The target is a bacterial protein of the bifunctional nuclease family, or possibly one domain of it: MKQAEVIGILLDENSKVPIVVLKTLEDNMQLPIWIGPVEAMAIQNALDNVEPARPMTHDLIKEILFGLDVKVERVVITSLTDNTFYANLVLNSKGNEVIIDSRPSDAIAIALRTNSPIFIKEEVFETLKKEMDPDKRLSDYLDSLSPEDFGKYKM

The starting design is a 66-residue minibinder: SSAEIMYYQLMMFLQPLAEMADPKTKKVIDRTMQRLEDKFAKGITEQDVESIFERFKREIREVENQ

Predicted starting complex, target first:
Amino acid sequence: MKQAEVIGILLDENSKVPIVVLKTLEDNMQLPIWIGPVEAMAIQNALDNVEPARPMTHDLIKEILFGLDVKVERVVITSLTDNTFYANLVLNSKGNEVIIDSRPSDAIAIALRTNSPIFIKEEVFETLKKEMDPDKRLSDYLDSLSPEDFGKYKM
Amino acid sequence: SSAEIMYYQLMMFLQPLAEMADPKTKKVIDRTMQRLEDKFAKGITEQDVESIFERFKREIREVENQ
């Protein structure tokens, strides 16, 4: 697994859909993920270290985990299937590992609030490599593309 | 901005490609990523991304036709 950090949030001006960008620490590989606006705001608030006047959902989740003495050990972006990223929250409850399926956006928002590391599995990068290894010459594959044809990957 | 999004999408495509490419192709990909990074630091435009991508396609074709 490669550890990653959140670079920031962008807005896709055409679709109005926010994008969170991850960057791997080891080799600076960049991974844009299209996310929902509520989750984007939650991530941005955590990046800005904003304490909301009213508890937000992801802050409430953190408080629940803290109140139950459950630690967020790590977040893992586990796979890319049908242009959708999948993630796990890896929890520790009294020495027991608990793995929760999560949208990457929610997992990232929680990881930032709990100061937990974010990882990307090698499988994600292997999937991306397979998509770029066509049966034909690379130049022929590239000639079929325009900037608009690069895929969008969802939470 | 649209240009920044195009930058991240193209970088996400190029980075794994560089890892699997032969040495000559990898050099073209690395140069392309460097051109993108340099423009990004200075305020990249959609025209910059399109121009760099068109240059990339041409350079790959040249390497393949050697």
């Amino acid at each position: 697994m490669k550890q990653a950090e959140v670079i920031g949030i962008l807005l896709d001006e055409n679709s109005k859909v926010p994008i969170v960008v991850l960057k791997t620490l080891e080799d600076n590989m960049q991974l844009p993920i299209w996310i929902g606006p509520v989750e984007a705001m939650a991530i941005q608030n955590a990046l800005d270290n904003v304490e909301p006047a009213r508890p937000m959902t992801h802050d409430l989740i953190k408080e629940i985990l803290f109140g139950l003495d459950v630690k967020v050990e790590r977040v893992v972006i586990t796979s890319l299937t049908d242009n959708t990223f999948y993630a796990n929250l890896v929890l520790n409850s009294k020495g027991n590992e608990v793995i929760i399926d999560s949208r990457p956006s929610d997992a990232i928002a929680i990881a930032l609030r709990t100061n937990s590391p974010i990882f990307i599995k090698e499988e994600v990068f292997e999937t991306l490599k397979k998509e770029m290894d066509p049966d034909k010459r690379l130049s022929d594959y590239l000639d079929s593309l325009s900037p608009e044809d690069f895929g969008k990957y969802k939470m | 901005s649209s240009a920044e999004i195009m930058y991240y999408q193209l970088m996400m495509f190029l980075q794994p490609l560089a890892e699997m490419a032969d040495p000559k192709t990898k050099k073209v990909i690395d140069r392309t990523m460097q051109r993108l990074e340099d423009k990004f630091a200075k305020g990249i435009t959609e025209q910059d991304v399109e121009s760099i991508f068109e240059r990339f396609k041409r350079e790959i074709r040249e390497v393949e036709n050697q």

The binder's first helix lies across target strands bearing Leu10, Ile19, Pro32 and Trp34 and reaches toward Leu128 and Lys129. Its third helix follows the target from Arg137 to Phe150. All structures and binding effects described here are computed by a prediction model, and none is measured in a laboratory. Each round makes substitutions in the binder and is compared with the baseline, the best design so far.

How would you describe the impact on binding of glutamine 9 to threonine, proline 16 to glutamine, lysine 27 to arginine and glutamate 46 to lysine? Gln9 touches the target's Trp34 and Phe150, hydrogen bonding to the latter's backbone, and Pro16 rests on target Lys129 and Met132. The other two make no steady contact.

The predicted impact is positive, and this becomes the baseline. Thr9 loses the hydrogen bond but adds target Pro32, while Gln16 adds target Phe125. Removing a proline may steady the helix, but no single substitution can be credited.

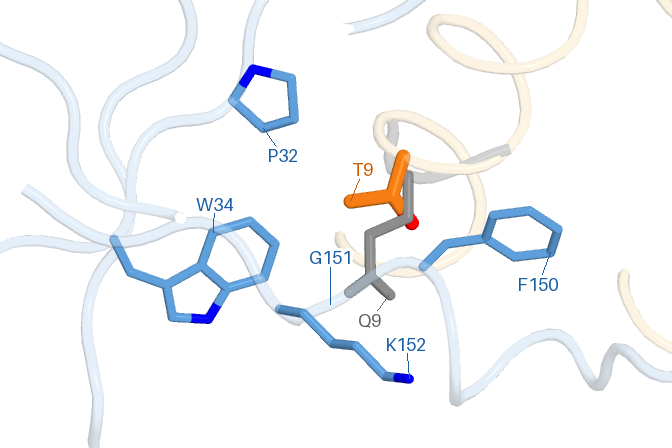
Glutamine 9 to threonine near target Pro32, Trp34 and Phe150, with the old side chain gray, the new one orange and target residues blue. Each close-up shows one of several predicted models, with close polar atoms joined by dashes; the description keeps to bonds found in a majority of the models.

Does glutamate 64 to isoleucine cost us anything in binding? Glu64 forms a salt bridge with target Arg137 and hydrogen bonds to Ser139 and the backbone of Leu138 and Ser139.

Yes, predicted binding drops sharply, and the model cannot place the binder reliably. A hydrocarbon side chain can make none of those polar bonds, which probably explains the loss.

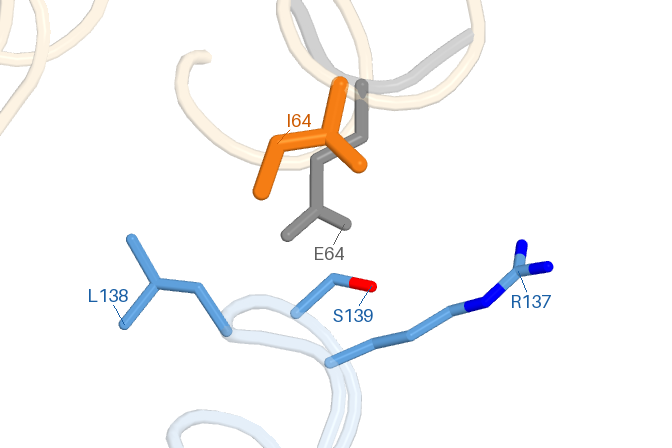
Glutamate 64 to isoleucine beside target Arg137, Leu138 and Ser139.

What happens to affinity when glutamine 16 to aspartate is introduced? Gln16 lies against target Phe125, Lys129 and Met132.

Predicted affinity holds steady, and the baseline stays. Asp16 touches target residues 125 to 128 and hydrogen bonds to the backbone of Thr127 and Leu128. Those bonds may merely offset the packing it gives up.

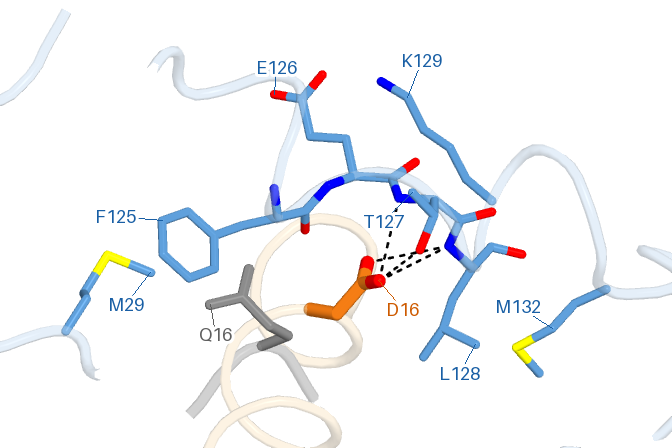
Glutamine 16 to aspartate near target Phe125, Thr127, Leu128 and Lys129.

How would you describe the impact of glutamate 50 to histidine? Glu50 sits close to the target's Glu148, another negative charge.

It is positive, by the prediction, and His50 joins the baseline. The histidine leans on target Pro147 and hydrogen bonds to Glu148, so a repulsion has probably given way to an attraction.

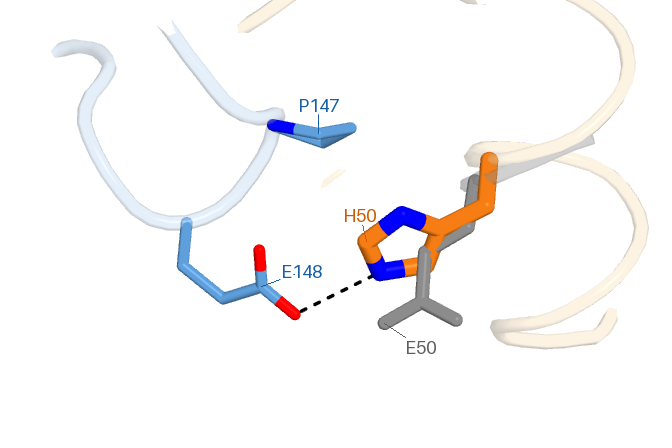
Glutamate 50 to histidine beside target Pro147 and Glu148.

Does glutamate 64 to isoleucine cost us anything on this updated baseline? Glu64 still bonds to target Arg137, Leu138 and Ser139.

Yes, the computed loss is again large, with no trustworthy pose. His50 apparently cannot compensate for the missing polar bonds.

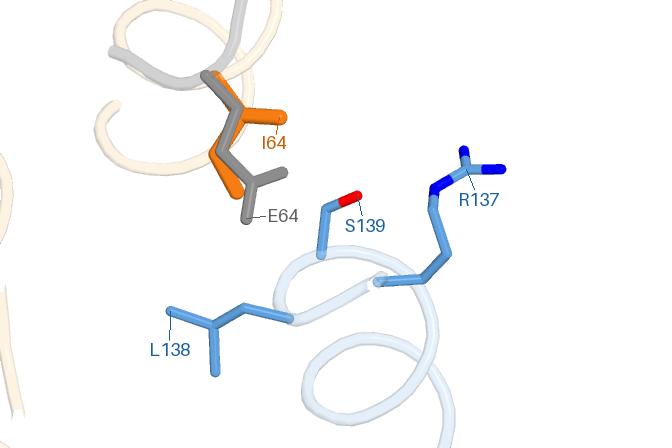
Glutamate 64 to isoleucine with target residues Arg137 to Ser139.

What happens to affinity with threonine 9 to arginine? Thr9 nestles among target Pro32, Trp34, Phe150 and Gly151.

Predicted affinity falls steeply, and the binder's position becomes uncertain. This patch is largely nonpolar, so burying a charge there is probably costly.

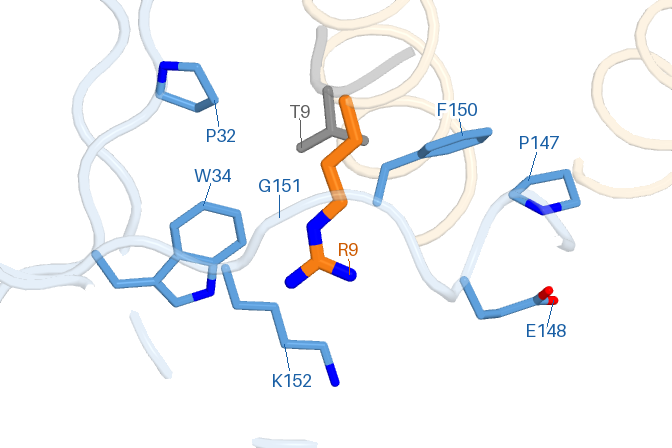
Threonine 9 to arginine near target Pro32, Trp34, Phe150 and Gly151.

How would you describe the impact of arginine 61 to leucine with glutamate 64 to tryptophan? Arg61 pairs with target Asp143, and Glu64 with target Arg137.

It is strongly negative in the model, which settles on no dependable pose. Losing both salt bridges is a plausible cause, though their shares cannot be separated.

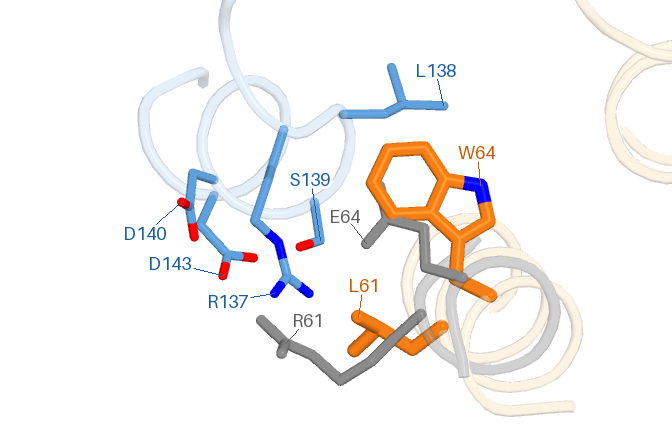
Arginine 61 to leucine and glutamate 64 to tryptophan near target Arg137, Ser139 and Asp143.

Does isoleucine 5 to leucine cost us anything? Ile5 contacts the target's Leu10, Asp12, Ile19 and Trp34.

No, predicted binding holds, though Ile5 stays in the baseline. Leu5 keeps target Ile19 and Trp34 and trades the other two for Gly151. Either branched, greasy side chain seems to serve.

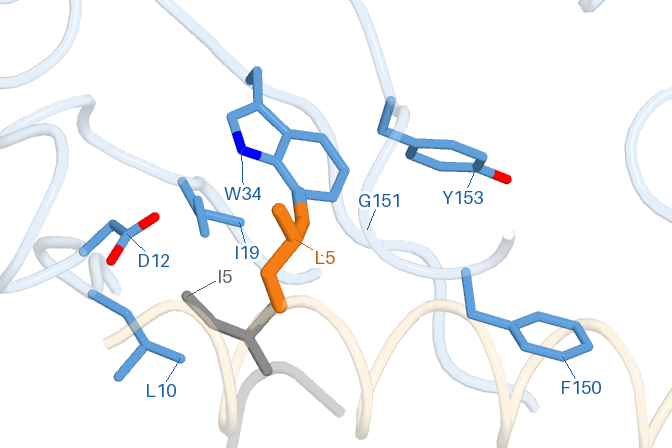
Isoleucine 5 to leucine among target Leu10, Asp12, Ile19 and Trp34.

What happens to affinity with threonine 25 to tryptophan? Thr25, on the binder's second helix, only grazes target Leu138.

Computed affinity falls a long way. Trp25 does reach Leu138, but the binder's Leu17 loses its hold on that residue. The bulky ring may crowd out existing packing.

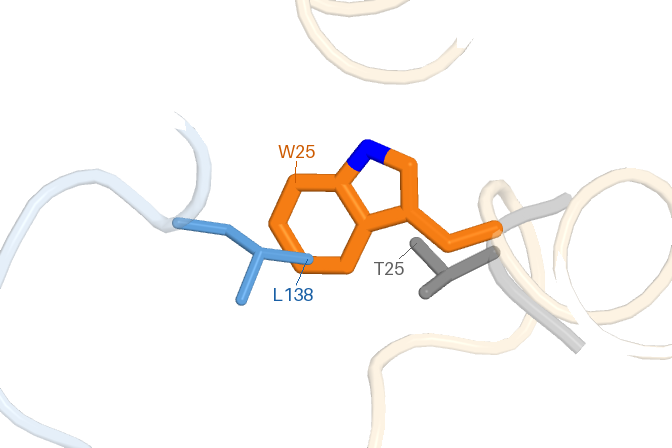
Threonine 25 to tryptophan beside target Leu138.

How would you describe the joint impact of glutamine 15 to leucine, glutamine 16 to leucine, leucine 17 to isoleucine and glutamate 64 to methionine? On the target, Gln15 hydrogen bonds to the backbone of Asn28 and Gln30, and Gln16 touches Phe125, Leu128, Lys129 and Met132. Leu17 meets Met132 and Leu138, and Glu64 bonds to residues 137 to 139.

The predicted impact is negative, so none is kept. Leu15 retains only a contact with target Met29, Leu16 swaps target Phe125 for Met29, and Ile17 loses target Met132. Met64 stays against target residues 137 to 139, with a backbone hydrogen bond but no salt bridge. The missing polar bonds at positions 15 and 64 are likely suspects.

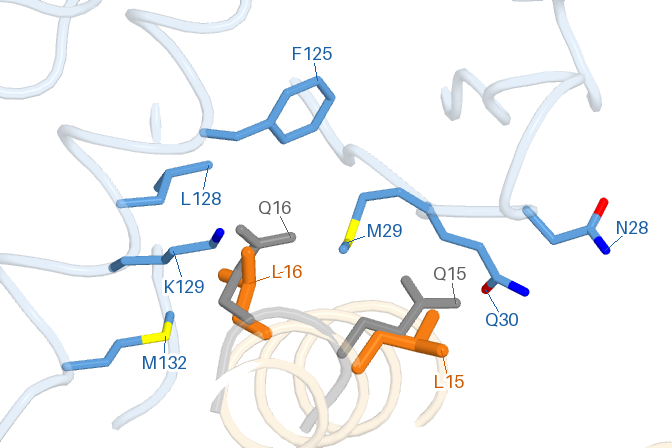
Glutamine 15 to leucine and glutamine 16 to leucine near target Asn28, Met29, Gln30 and Leu128.

Does tyrosine 7 to arginine cost us anything? Tyr7 just brushes target Gln30.

Yes, much predicted binding is lost. The binder adopts a different pose, in which Arg7 has no steady target contact. Losing so faint a contact does not explain the result.

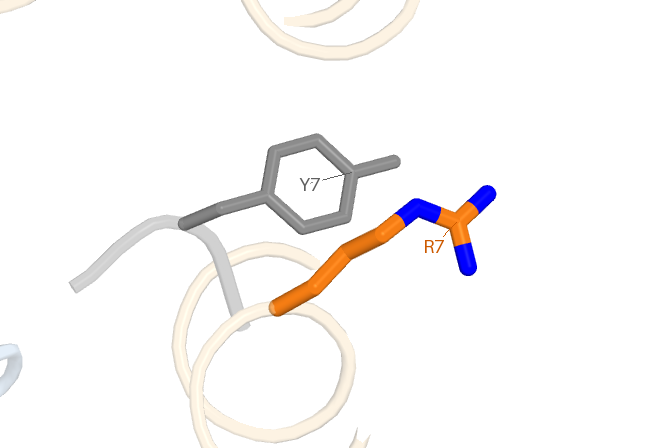
Tyrosine 7 to arginine, with the old binder overlaid on the new pose and no target residue near enough to draw.

What happens to affinity with glutamate 64 to histidine? Glu64 has its salt bridge to target Arg137 and its hydrogen bonds to Leu138 and Ser139.

Predicted affinity falls sharply, and no reliable pose emerges. Histidine is polar but lacks the negative charge, which suggests that polarity alone is not enough.

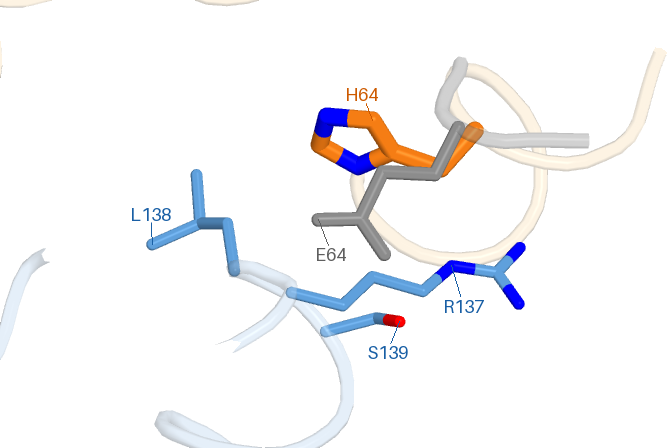
Glutamate 64 to histidine beside target Arg137, Leu138 and Ser139.

How would you describe the impact of methionine 20 to glycine, phenylalanine 53 to methionine, lysine 57 to arginine and glutamate 64 to glutamine? On the target, Met20 covers Lys129 and Met132, while Phe53 spans Leu142, Leu145, Ser146, Pro147 and Phe150. Lys57 touches Leu142, and Glu64 pairs with Arg137.

The predicted impact is strongly negative, and the pose is too uncertain to read. The set removes a charge and an aromatic ring and adds a helix-weakening glycine, any of which could contribute.

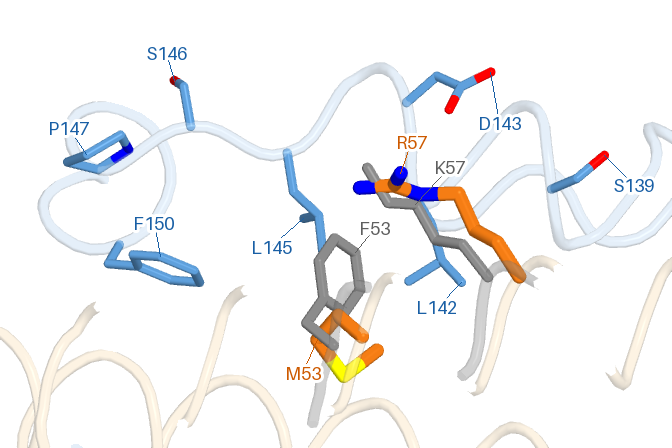
Phenylalanine 53 to methionine and lysine 57 to arginine near target Leu142, Leu145, Pro147 and Phe150.

Does leucine 10 to methionine cost us anything? The binder's Leu10 rests on target Phe150.

No, it gains predicted binding, and Met10 enters the baseline. It touches the same Phe150, so the contacts do not explain the gain, though a flexible side chain might fit the ring more closely.

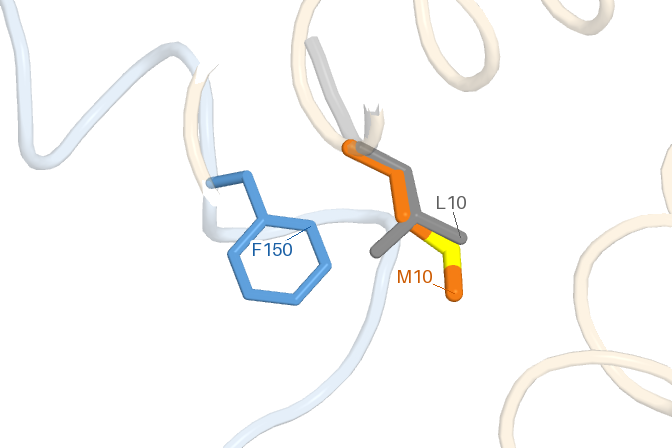
Leucine 10 to methionine beside target Phe150.

What happens to affinity with glutamate 4 to arginine, methionine 20 to leucine, histidine 50 to leucine and arginine 61 to methionine? On the target, Glu4 touches Leu10, Met20 covers Lys129 and Met132, His50 meets Pro147 and Glu148, and Arg61 pairs with Asp143.

Modelled affinity falls heavily. Arg4 keeps target Leu10, but Leu20 loses target Met132, Leu50 loses the hydrogen bond to target Glu148, and Met61 touches target Ser139 without a salt bridge. These losses probably add up.

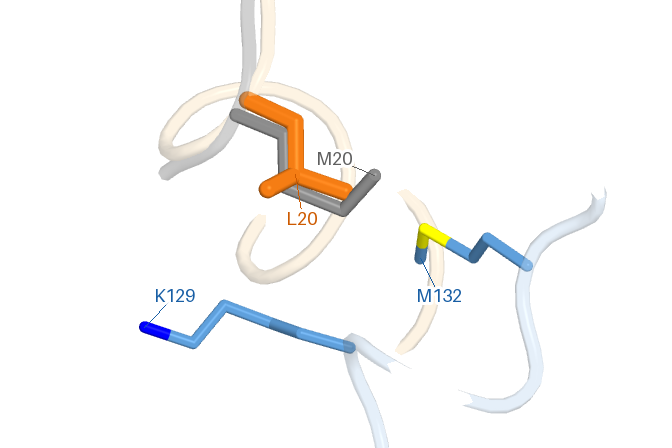
Methionine 20 to leucine beside target Lys129 and Met132.

How would you describe the impact of glutamine 16 to leucine with alanine 21 to serine? In the current baseline, Gln16 only skims target Phe125 and Leu128, and Ala21, in a loop, has no steady target contact.

The prediction is positive, and both are carried forward. Leu16 fits against target Met29, Phe125, Leu128, Lys129 and Met132, while Ser21 makes no lasting contact. Nonpolar packing is a plausible reason, although leucine is never tested alone and was also part of an earlier set that lost ground.

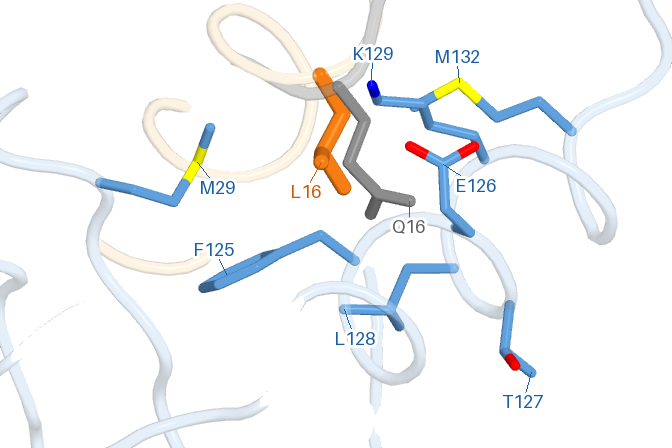
Glutamine 16 to leucine among target Met29, Phe125, Leu128, Lys129 and Met132.

Do glutamate 19 to tyrosine, lysine 46 to arginine, histidine 50 to asparagine and phenylalanine 56 to methionine cost us anything? Glu19 forms a salt bridge with target Lys129 while sitting near the like-charged Asp27. Lys46 grazes target Asn14, His50 meets target Pro147 and Glu148, and Phe56 touches target Leu142.

Yes, the predicted loss is large. Tyr19 touches Lys129 without a salt bridge, Asn50 hardly reaches Pro147 and loses the hydrogen bond, and Met56 keeps Leu142. New salt bridges, from Arg46 to target Glu148 and from Lys57 to target Asp143, apparently cannot make up the difference.

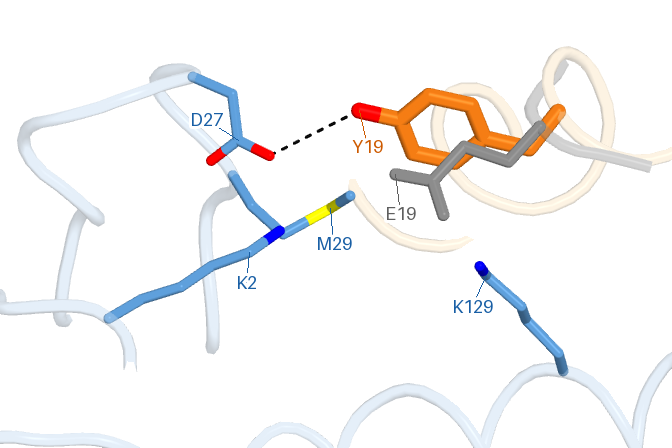
Glutamate 19 to tyrosine near target Asp27, Met29 and Lys129.

What happens to affinity with serine 2 to phenylalanine? Ser2 hydrogen bonds to target Asp12 and Glu13.

Computed affinity holds steady, and Ser2 stays. Phe2 lies against target Asp12 and Gly151, so its packing may roughly replace the lost hydrogen bonds.

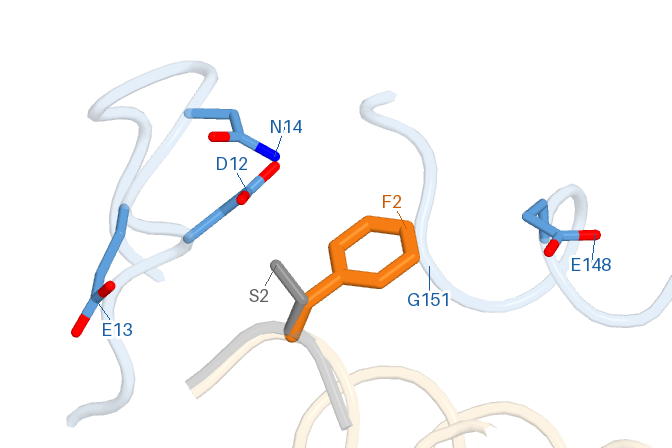
Serine 2 to phenylalanine near target Asp12, Glu13 and Gly151.

How would you describe the impact of threonine 9 to phenylalanine? Thr9 touches target Pro32, Trp34 and Phe150.

The predicted impact is positive, and Phe9 joins the baseline. It keeps those partners and adds target Ile19 and Gly151. An uncharged ring probably fills this nonpolar patch better than threonine, without the charge that arginine brought.

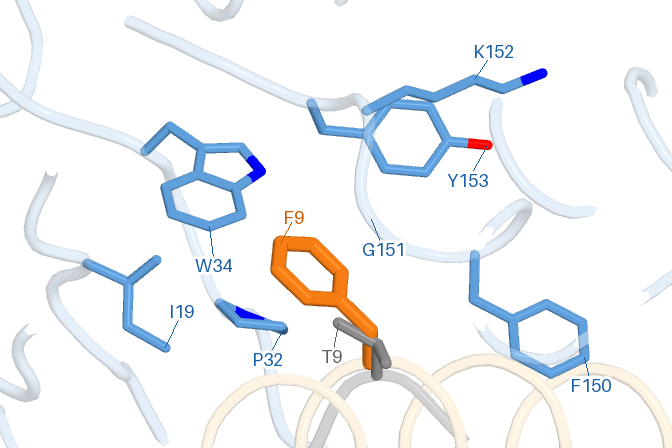
Threonine 9 to phenylalanine among target Ile19, Pro32, Trp34, Phe150 and Gly151.

That design is the best overall, with a confidently modelled interface and far better predicted binding than the start. It carries Phe9, Met10, Leu16, Ser21, Arg27, Lys46 and His50: SSAEIMYYFMMMFLQLLAEMSDPKTKRVIDRTMQRLEDKFAKGITKQDVHSIFERFKREIREVENQ

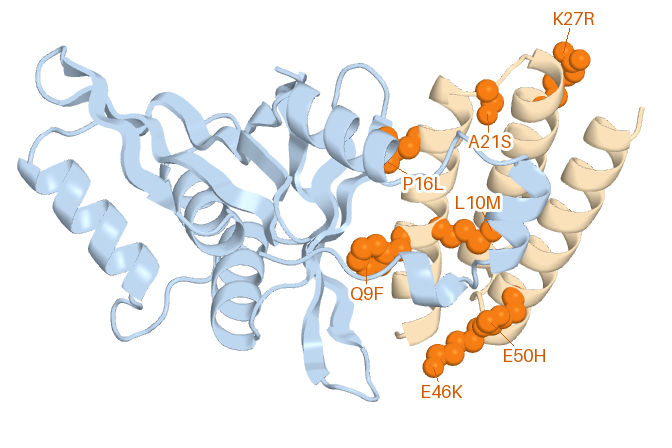
The final complex, with the target pale blue, the binder pale orange and side chains that differ from the start as orange spheres.

What does this target want from a binder? The predictions favor a nonpolar face on the first helix: isoleucine or leucine at position 5, phenylalanine at 9 near target Trp34, methionine at 10 against target Phe150 and, less certainly, leucine at 16 near target Leu128. The binder's Tyr8, Met12, Phe13, Phe53 and Ile60 also pack broadly, though none is tested alone.

Around that core, the predictions favor matched polar partners. The clearest is glutamate at 64, facing target Arg137, Leu138 and Ser139, since every design that replaces it fares worse. Histidine at 50 suits target Glu148. The binder's Gln15, Glu19 and Arg61 look worth keeping too, although they are only replaced in combinations. The predictions argue against arginine at 7 or 9, tryptophan at 25, a negative charge facing target Glu148, and trading salt bridges for greasy side chains.